The target is a sensor histidine kinase from Streptomyces hygroscopicus.

Target sequence: TIYSLREQERTRSQSLRTRLVAAMERATQTLGFTPALRMTGLLDTTVPTSHTEHLLATVGETLTNTARHARATSVDVTVEVTGTQLRLEVADNGCGVNPATTRRSGLANLQHRAEELGGSFSLRPNEPTGTIVEWTAPLPTTP

Starting minibinder: MRRRLVFEFPDGFRIEMPEDDDNGRPIQYLHPNRRYLASFRETADAVTLTVYRDGRFLFEMTEPA

Computed backbone of the complex, before any changes:
């Protein structure tokens, strides 16, 4: 219990970039490999706490969905800040989207997470195979 | 150069841009349990850190210069 409380406190105090790397490590257990992570922009100084928590939850849920359904051998995660927008892209090389087997409740949750921040969520095919998930959220106007 | 990239891993291990190395040469960082190789590349517009662990790409981060 004490170890669990200390771990939670340390994780919550770490920078967004550090927490994203930790999320890739956690995903390894379900994927069997570590996703490649690319981060662009001043994530640690420009992304507010509420956006951080939504982003990390979305990353975890998306990677879990990939592990369960895609049979992928590689996953590329991109997180980018462009001044007014926080953007997440998760691209896998697996089976791709199948309307007959895609869980609608799981996608609805990801879409709702984006909408809570005024952003958007979409899926498209990857080339030559796989799925690209895109999640965006506007960043608050800064002084 | 005043801007130096620093990255801290979840376990507290840190990778820090060397003062003199900005030409993209890989640098081996010794960790008790893992072998990290990192490179720093600076252009007029950006500084990029690329990290490999145990021979596999782990992450890349880019900040404006």
């Amino acid at each position: 219990t004490i170890y669990s409380l200390r771990e939670q406190e340390r994780t919550r105090s770490q920078s967004l970039r550090t927490r994203l790397v930790a999320a890739m490590e956690r995903a390894t257990q379900t994927l069997g490999f570590t996703p490649a992570l690319r981060m662009t922009g001043l994530l640690d100084t420009t992304v507010p706490t509420s956006h951080t928590e939504h982003l990390l939850a979305t990353v975890g849920e998306t990677l879990t969905n990939t592990a369960r359904h895609a049979r992928a051998t590689s996953v590329d995660v991109t997180v980018e800040v462009t001044g007014t927008q926080l953007r997440l892209e998760v691209a896998d090389n697996g089976c791709g989207v199948n309307p007959a087997t895609t869980r609608r409740s799981g996608l609805a949750n990801l879409q709702h997470r984006a909408e809570e921040l005024g952003g958007s969520f979409s899926l498209r095919p990857n080339e030559p195979t796989g799925t690209i998930v895109e999640w965006t959220a506007p960043l608050p106007t800064t002084p | 150069m005043r801007r130096r990239l620093v990255f801290e891993f979840p376990d507290g291990f840190r990778i820090e841009m060397p003062e003199d190395d900005d030409n993209g040469r890989p640098i081996q960082y010794l960790h008790p349990n893992r072998r990290y190789l990192a490179s720093f590349r600076e252009t007029a517009d950006a500084v990029t850190l690329t990290v490999y662990r145990d021979g596999r790409f782990l992450f890349e981060m880019t900040e404006p210069a």

Nothing here has been measured: structures and effects on binding alike are a model's predictions.

## Variant 1: position 58

With p.Leu58Phe, in the binder's fifth strand, the design is about as likely to bind, by the model, as the starting baseline. Both residues form a backbone hydrogen bond with target Leu37. The ring also reaches target Val21, Glu25 and Thr34, but the added contact brings no clear advantage, and the change is set aside.

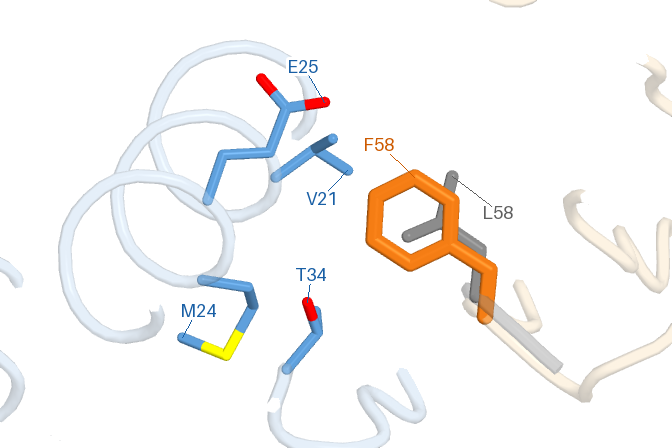
The p.Leu58Phe change, with the old side chain in gray, the new one in orange, and target Val21, Met24, Glu25 and Thr34 in blue. Each close-up shows one of several predicted models, with close polar atoms joined by dashes; only those that persist from model to model count as bonds in the text.

## Variant 2: position 6

The change p.Val6Ile, in the first strand, leaves the modelled likelihood of binding much the same. Valine and isoleucine both only graze target Arg17, so the extra carbon appears to have little to rest against. The baseline keeps valine.

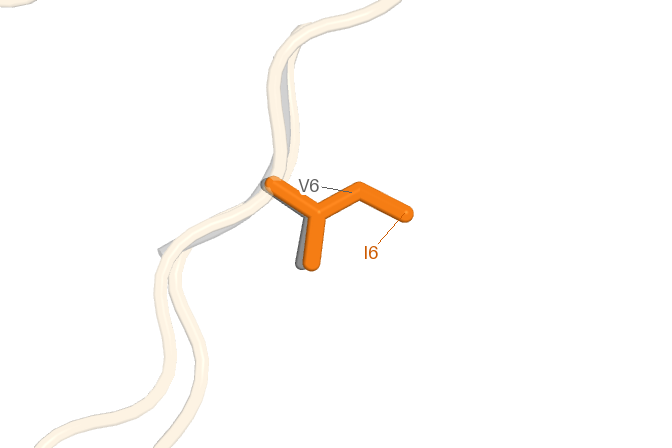
The p.Val6Ile site, with no target residue near enough to draw.

## Variant 3: position 61

By the model, p.Met61Leu in the fifth strand makes the design more likely to bind. Leucine lies against target Arg17 and Met39, as methionine does. Elsewhere, binder Val6 gains a backbone hydrogen bond to target Arg17, and binder Pro10 and Pro64 reach target Val21 and Gly41 respectively, while binder Phe7 leaves target Thr18. The branched, less flexible side chain may seat its neighbours better. This variant becomes the baseline.

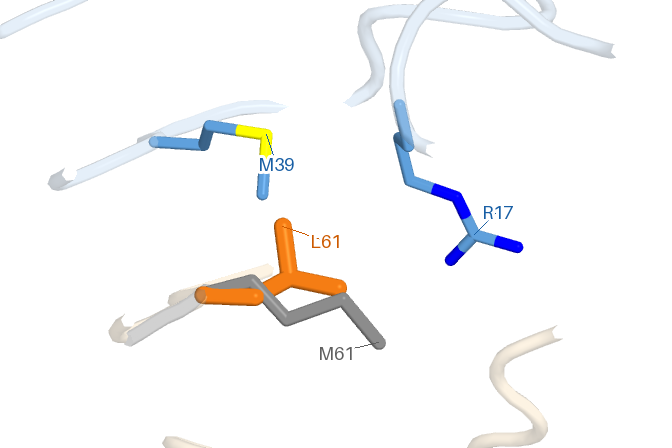
The p.Met61Leu change beside target Arg17 and Met39.

## Variant 4: position 33

A loop change, p.Asn33Gly, makes no clear difference to the predicted chance of binding. Neither residue has lasting contact with the target. Binder Pro10 loses its packing against target Val21 at no evident cost, and the baseline stands.

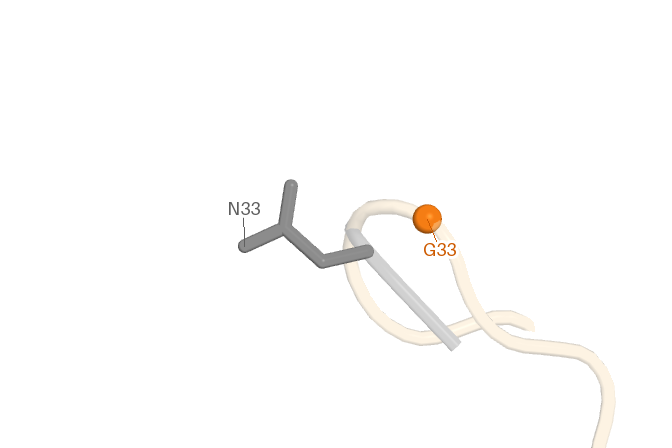
The p.Asn33Gly site, with no target residue in drawing range.

## Variant 5: position 46

Carrying p.Ala46Glu in its fourth strand, the design is neither more nor less likely to bind in the model. Like alanine, glutamate finds no steady partner on the target, which probably explains why the added charge matters so little. It is not kept.

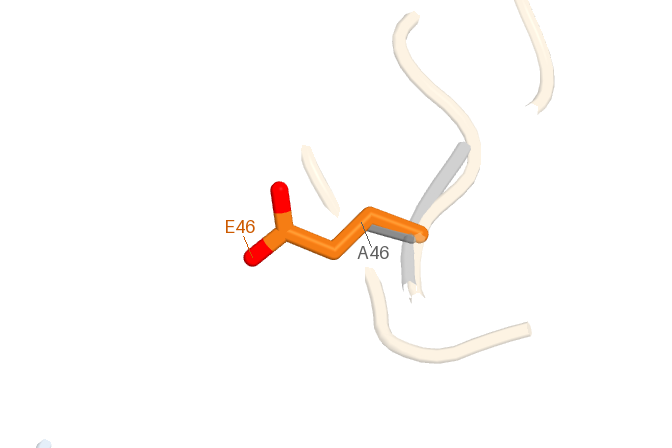
The p.Ala46Glu change, too far from the target for any of its residues to appear.

## Variant 6: position 59

After p.Phe59Tyr, in the fifth strand, the model finds binding less likely. Phenylalanine rests on target Val21, Leu37 and Met39, whereas tyrosine gives up Met39. The salt bridge from binder Arg53 to target Glu25 also goes. A hydroxyl is costly to bury without a partner and plausibly suits this nonpolar patch poorly. The baseline retains phenylalanine.

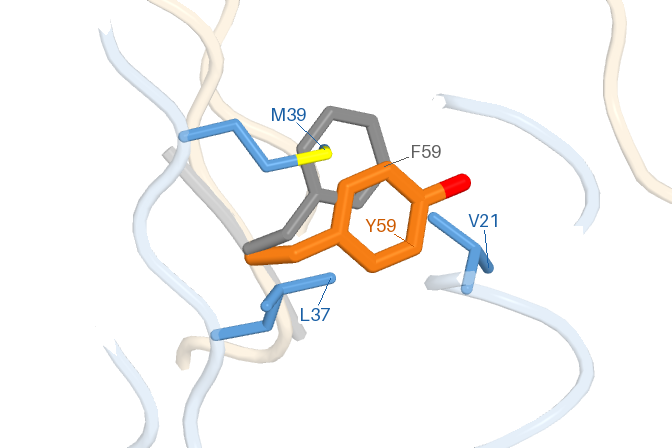
The p.Phe59Tyr change among target Val21, Leu37 and Met39.

## Variant 7: positions 14, 21, 33 and 58

The combination p.Arg14Thr/p.Asp21Phe/p.Asn33Gly/p.Leu58Phe is more likely to bind, by the model. Binder positions 14, in the second strand, and 21 and 33, in loops, have no stable target contact before or after. Leu58 only skims the target in the baseline, but Phe58 lies against target Val21, Glu25 and Thr34 and restores the backbone bond to Leu37. Binder Arg53 adds a hydrogen bond to target Thr34.

The ring is a tempting explanation, yet it made no clear difference alone in the starting design, so no single change can take the credit. All four pass into the new baseline.

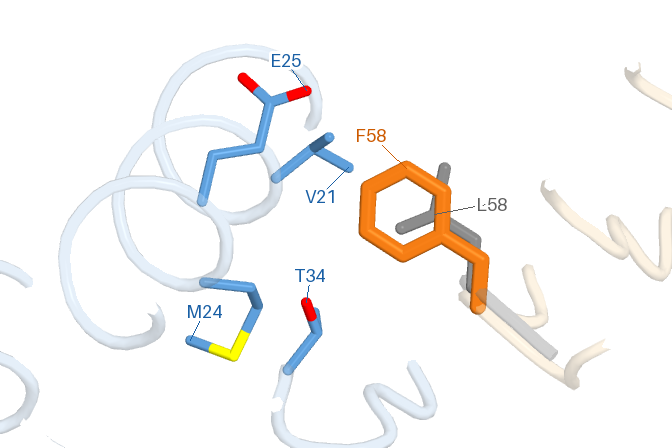
The p.Leu58Phe change facing target Val21, Met24, Glu25 and Thr34.

## Variant 8: positions 8, 58, 61 and 62

With p.Glu8Asn/p.Phe58Val/p.Leu61Lys/p.Thr62Tyr, binding is predicted to be far less likely. The model cannot place this binder reliably, so only the old contacts offer clues. Valine would shrink the side chain covering target Val21, Glu25 and Thr34, and lysine would bring a positive charge to where leucine meets target Arg17 and Met39. Either could contribute, as could the other changes, and none is retained.

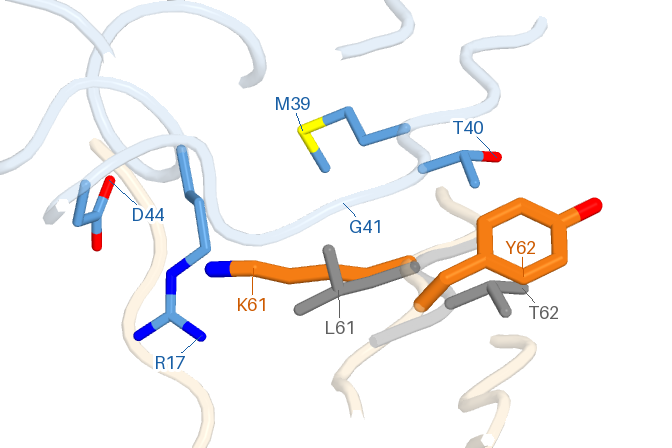
The changes p.Leu61Lys/p.Thr62Tyr, with the variant laid onto the baseline pose, near target Arg17, Met39, Thr40 and Gly41.

## Variant 9: positions 10, 12, 59 and 62

The model rates p.Pro10Asn/p.Gly12Asp/p.Phe59Leu/p.Thr62Asn less likely to bind. The binder's loop residue Pro10 sits on Thr18, Val21 and Ala22 of the target helix and makes a backbone hydrogen bond to target Gln14, while asparagine merely brushes this area. Binder Leu59 holds target Leu37 but loses Val21 and Met39. Binder Asn62 preserves threonine's backbone bonds to target Met39 and Gly41, and position 12 stays out of contact. Thinner nonpolar packing is thus a likely cause, and the baseline is unchanged.

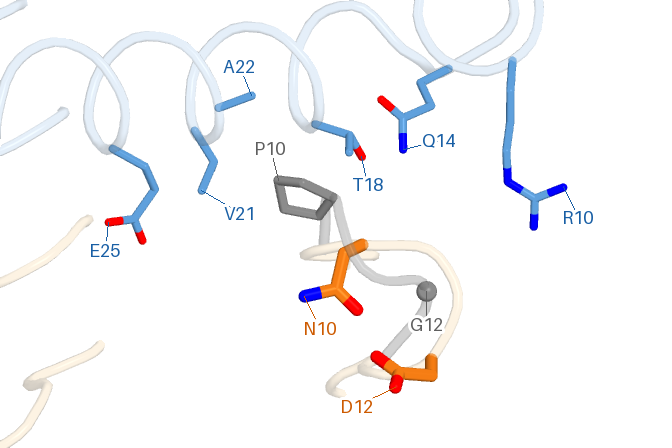
The changes p.Pro10Asn/p.Gly12Asp, with target residues including Gln14, Thr18, Val21 and Ala22.

## Variant 10: positions 7, 8, 61 and 64

For p.Phe7Tyr/p.Glu8Asp/p.Leu61Ile/p.Pro64Gln, the computed likelihood of binding falls. The first three positions keep their contacts, and Tyr7 adds target Thr18. Gln64, however, scarcely reaches the target loop where proline rests on Gly41 and Leu42. Binder Pro10 also loses its hold on target Gln14, Val21 and Ala22. Loosening at both sites may explain the result, and the changes are dropped.

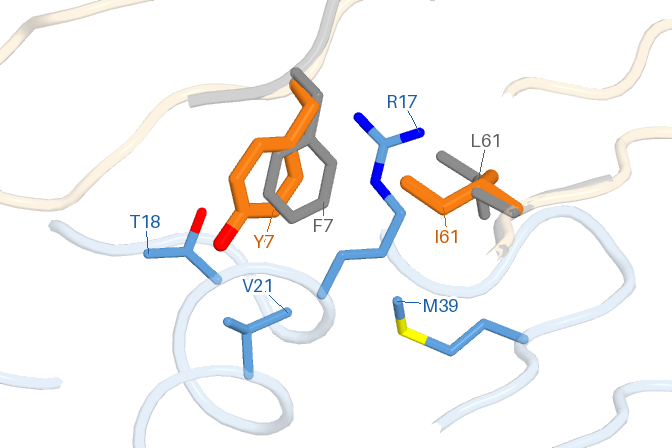
The changes p.Phe7Tyr/p.Leu61Ile beside target Arg17, Thr18, Val21 and Met39.

## Variant 11: positions 11, 57, 58 and 60

A binder bearing p.Asp11Pro/p.Phe57Tyr/p.Phe58Glu/p.Glu60Ala is far less likely to bind, according to the model. No dependable arrangement of the complex emerges. In the baseline, binder Phe57 covers target Ala36 and Arg38, while Phe58 and Glu60 pair with the target strand. Glutamate at 58 would replace a ring with a negative charge near target Val21 and Glu25, a plausible but unisolated cause. The baseline stays.

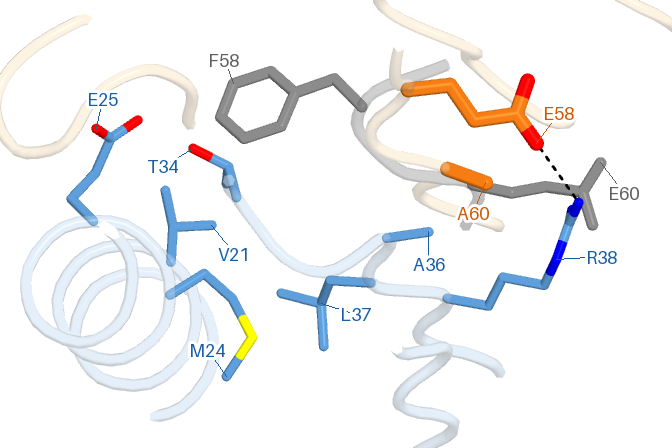
The changes p.Phe58Glu/p.Glu60Ala, with target residues including Val21, Glu25, Thr34, Leu37 and Arg38.

## Variant 12: positions 8, 9, 11 and 60

Under p.Glu8His/p.Phe9Met/p.Asp11Tyr/p.Glu60Gln, predicted binding is about as likely as before. Binder His8 keeps the hydrogen bond to target Thr18, and Gln60 those to target Leu37 and Met39. These bonds use the binder's backbone, which probably explains the tolerance. Position 9 remains marginal. Binder Tyr11 gains packing and a hydrogen bond with target Glu25, while binder Thr62 slips off target Thr40. The set is not adopted.

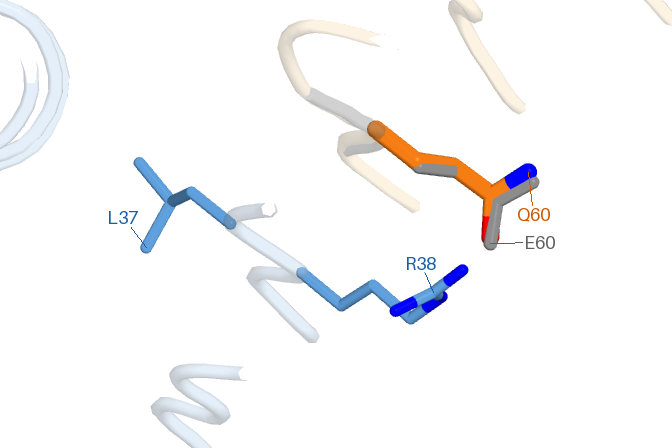
The p.Glu60Gln change next to target Leu37 and Arg38.

## Variant 13: positions 8, 9, 59 and 63

The changes p.Glu8Asp/p.Phe9Leu/p.Phe59His/p.Glu63Tyr leave the design much less likely to bind in the model. The binder sits in a different pose, and its Asp8 lacks the bond to target Thr18. The more polar His59 hydrogen-bonds to the backbone of target Leu37 but abandons Val21 and Met39. Binder Tyr63 touches target Arg17 but cannot replace glutamate's salt bridge to it. These losses probably compound one another, and nothing is carried forward.

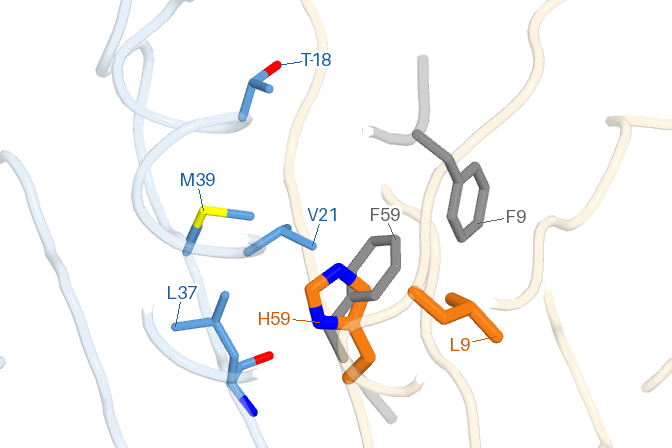
The changes p.Phe9Leu/p.Phe59His with target Thr18, Val21, Leu37 and Met39.

## Variant 14: positions 5, 8, 9 and 10

Introducing p.Leu5Arg/p.Glu8Asp/p.Phe9Ile/p.Pro10Ile lowers the modelled chance of binding. The binder shifts, with its Ile9 now engaging target Arg17 and Thr18, but Ile10 keeps none of proline's contacts. Binder Val6 loses its bond to target Arg17, and binder Phe7 comes away from target Arg17 and Val21. The gain at position 9 apparently fails to make up for this, so the baseline remains.

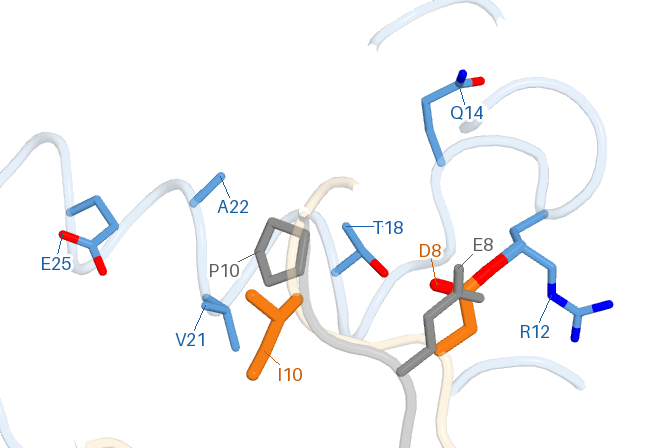
The changes p.Glu8Asp/p.Pro10Ile, with target residues including Gln14, Thr18, Val21 and Ala22.

## Variant 15: positions 7, 10, 62 and 63

By the model, p.Phe7Tyr/p.Pro10Asn/p.Thr62His/p.Glu63Met is far less likely to bind. In a displaced pose, binder Tyr7 no longer rests on target Arg17, and uncharged Met63 forfeits the salt bridge to it. Binder Asn10 only grazes target Thr18. His62 keeps its backbone pairing, but binder Phe58 loses its bond to target Leu37. A new salt bridge from binder Glu60 to target Arg38 seems insufficient compensation, and the variant is discarded.

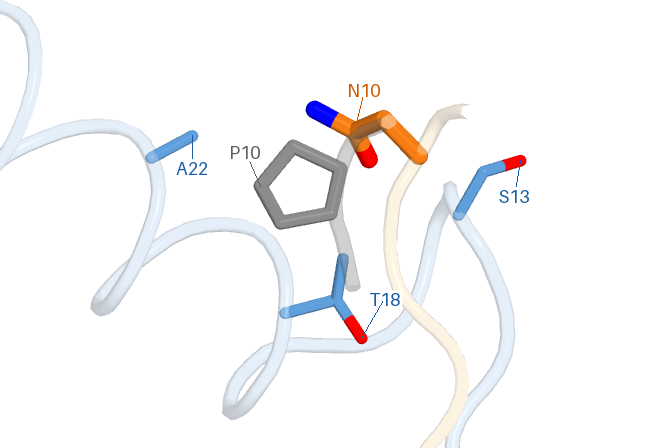
The p.Pro10Asn change, with the old binder laid onto the new pose, beside target Ser13, Thr18 and Ala22.

## Variant 16: position 7

On its own, p.Phe7His in the first strand makes predicted binding less likely. Phenylalanine spans target Arg17 and Val21, whereas histidine holds only Arg17, and binder Pro10 loses target Val21 as well. A smaller, more polar ring is presumably a poorer cover for this part of the helix. Phenylalanine stays.

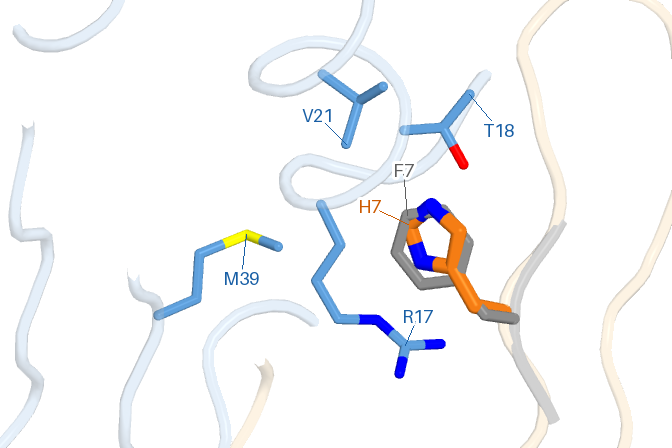
The p.Phe7His change among target Arg17, Thr18, Val21 and Met39.

## What the target wants

The best design is variant 7, which carries p.Arg14Thr/p.Asp21Phe/p.Asn33Gly/p.Leu58Phe/p.Met61Leu relative to the start. The model finds it more likely to bind than the starting design and is confident of its interface.

Final sequence: MRRRLVFEFPDGFTIEMPEDFDNGRPIQYLHPGRRYLASFRETADAVTLTVYRDGRFFFELTEPA

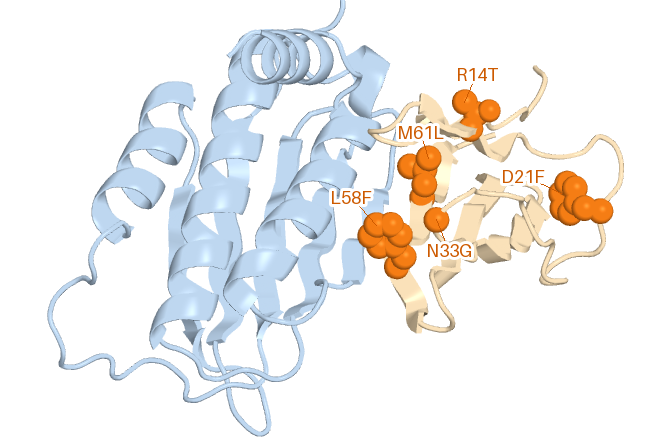
The whole final complex, with the target in pale blue, the binder in pale orange and side chains that differ from the start as orange spheres.

The predictions favor a binder strand that pairs, through the backbone of positions 58, 60 and 62, with target Leu37, Met39 and Gly41. Such bonds can survive a new side chain, as at 60 and 62, but the packing beside them appears more selective. Single changes support phenylalanine over histidine at binder position 7, phenylalanine over tyrosine at 59, and leucine over methionine at 61. Together these nonpolar residues cover target Arg17, Val21, Leu37 and Met39.

Combined changes suggest further preferences, with less certainty: binder Pro10 against the target helix, Phe58 over target Val21, Glu25 and Thr34, and Pro64 on target Gly41 and Leu42. Complementary charges complete the modelled interface, with binder Glu63 meeting target Arg17 and binder Arg53 meeting target Glu25.

The predictions argue against putting polar or charged groups into the nonpolar cluster, and against sets of changes that remove binder Pro10 or Glu63. Single changes away from the interface make little computed difference, and an added contact does not by itself make predicted binding more likely.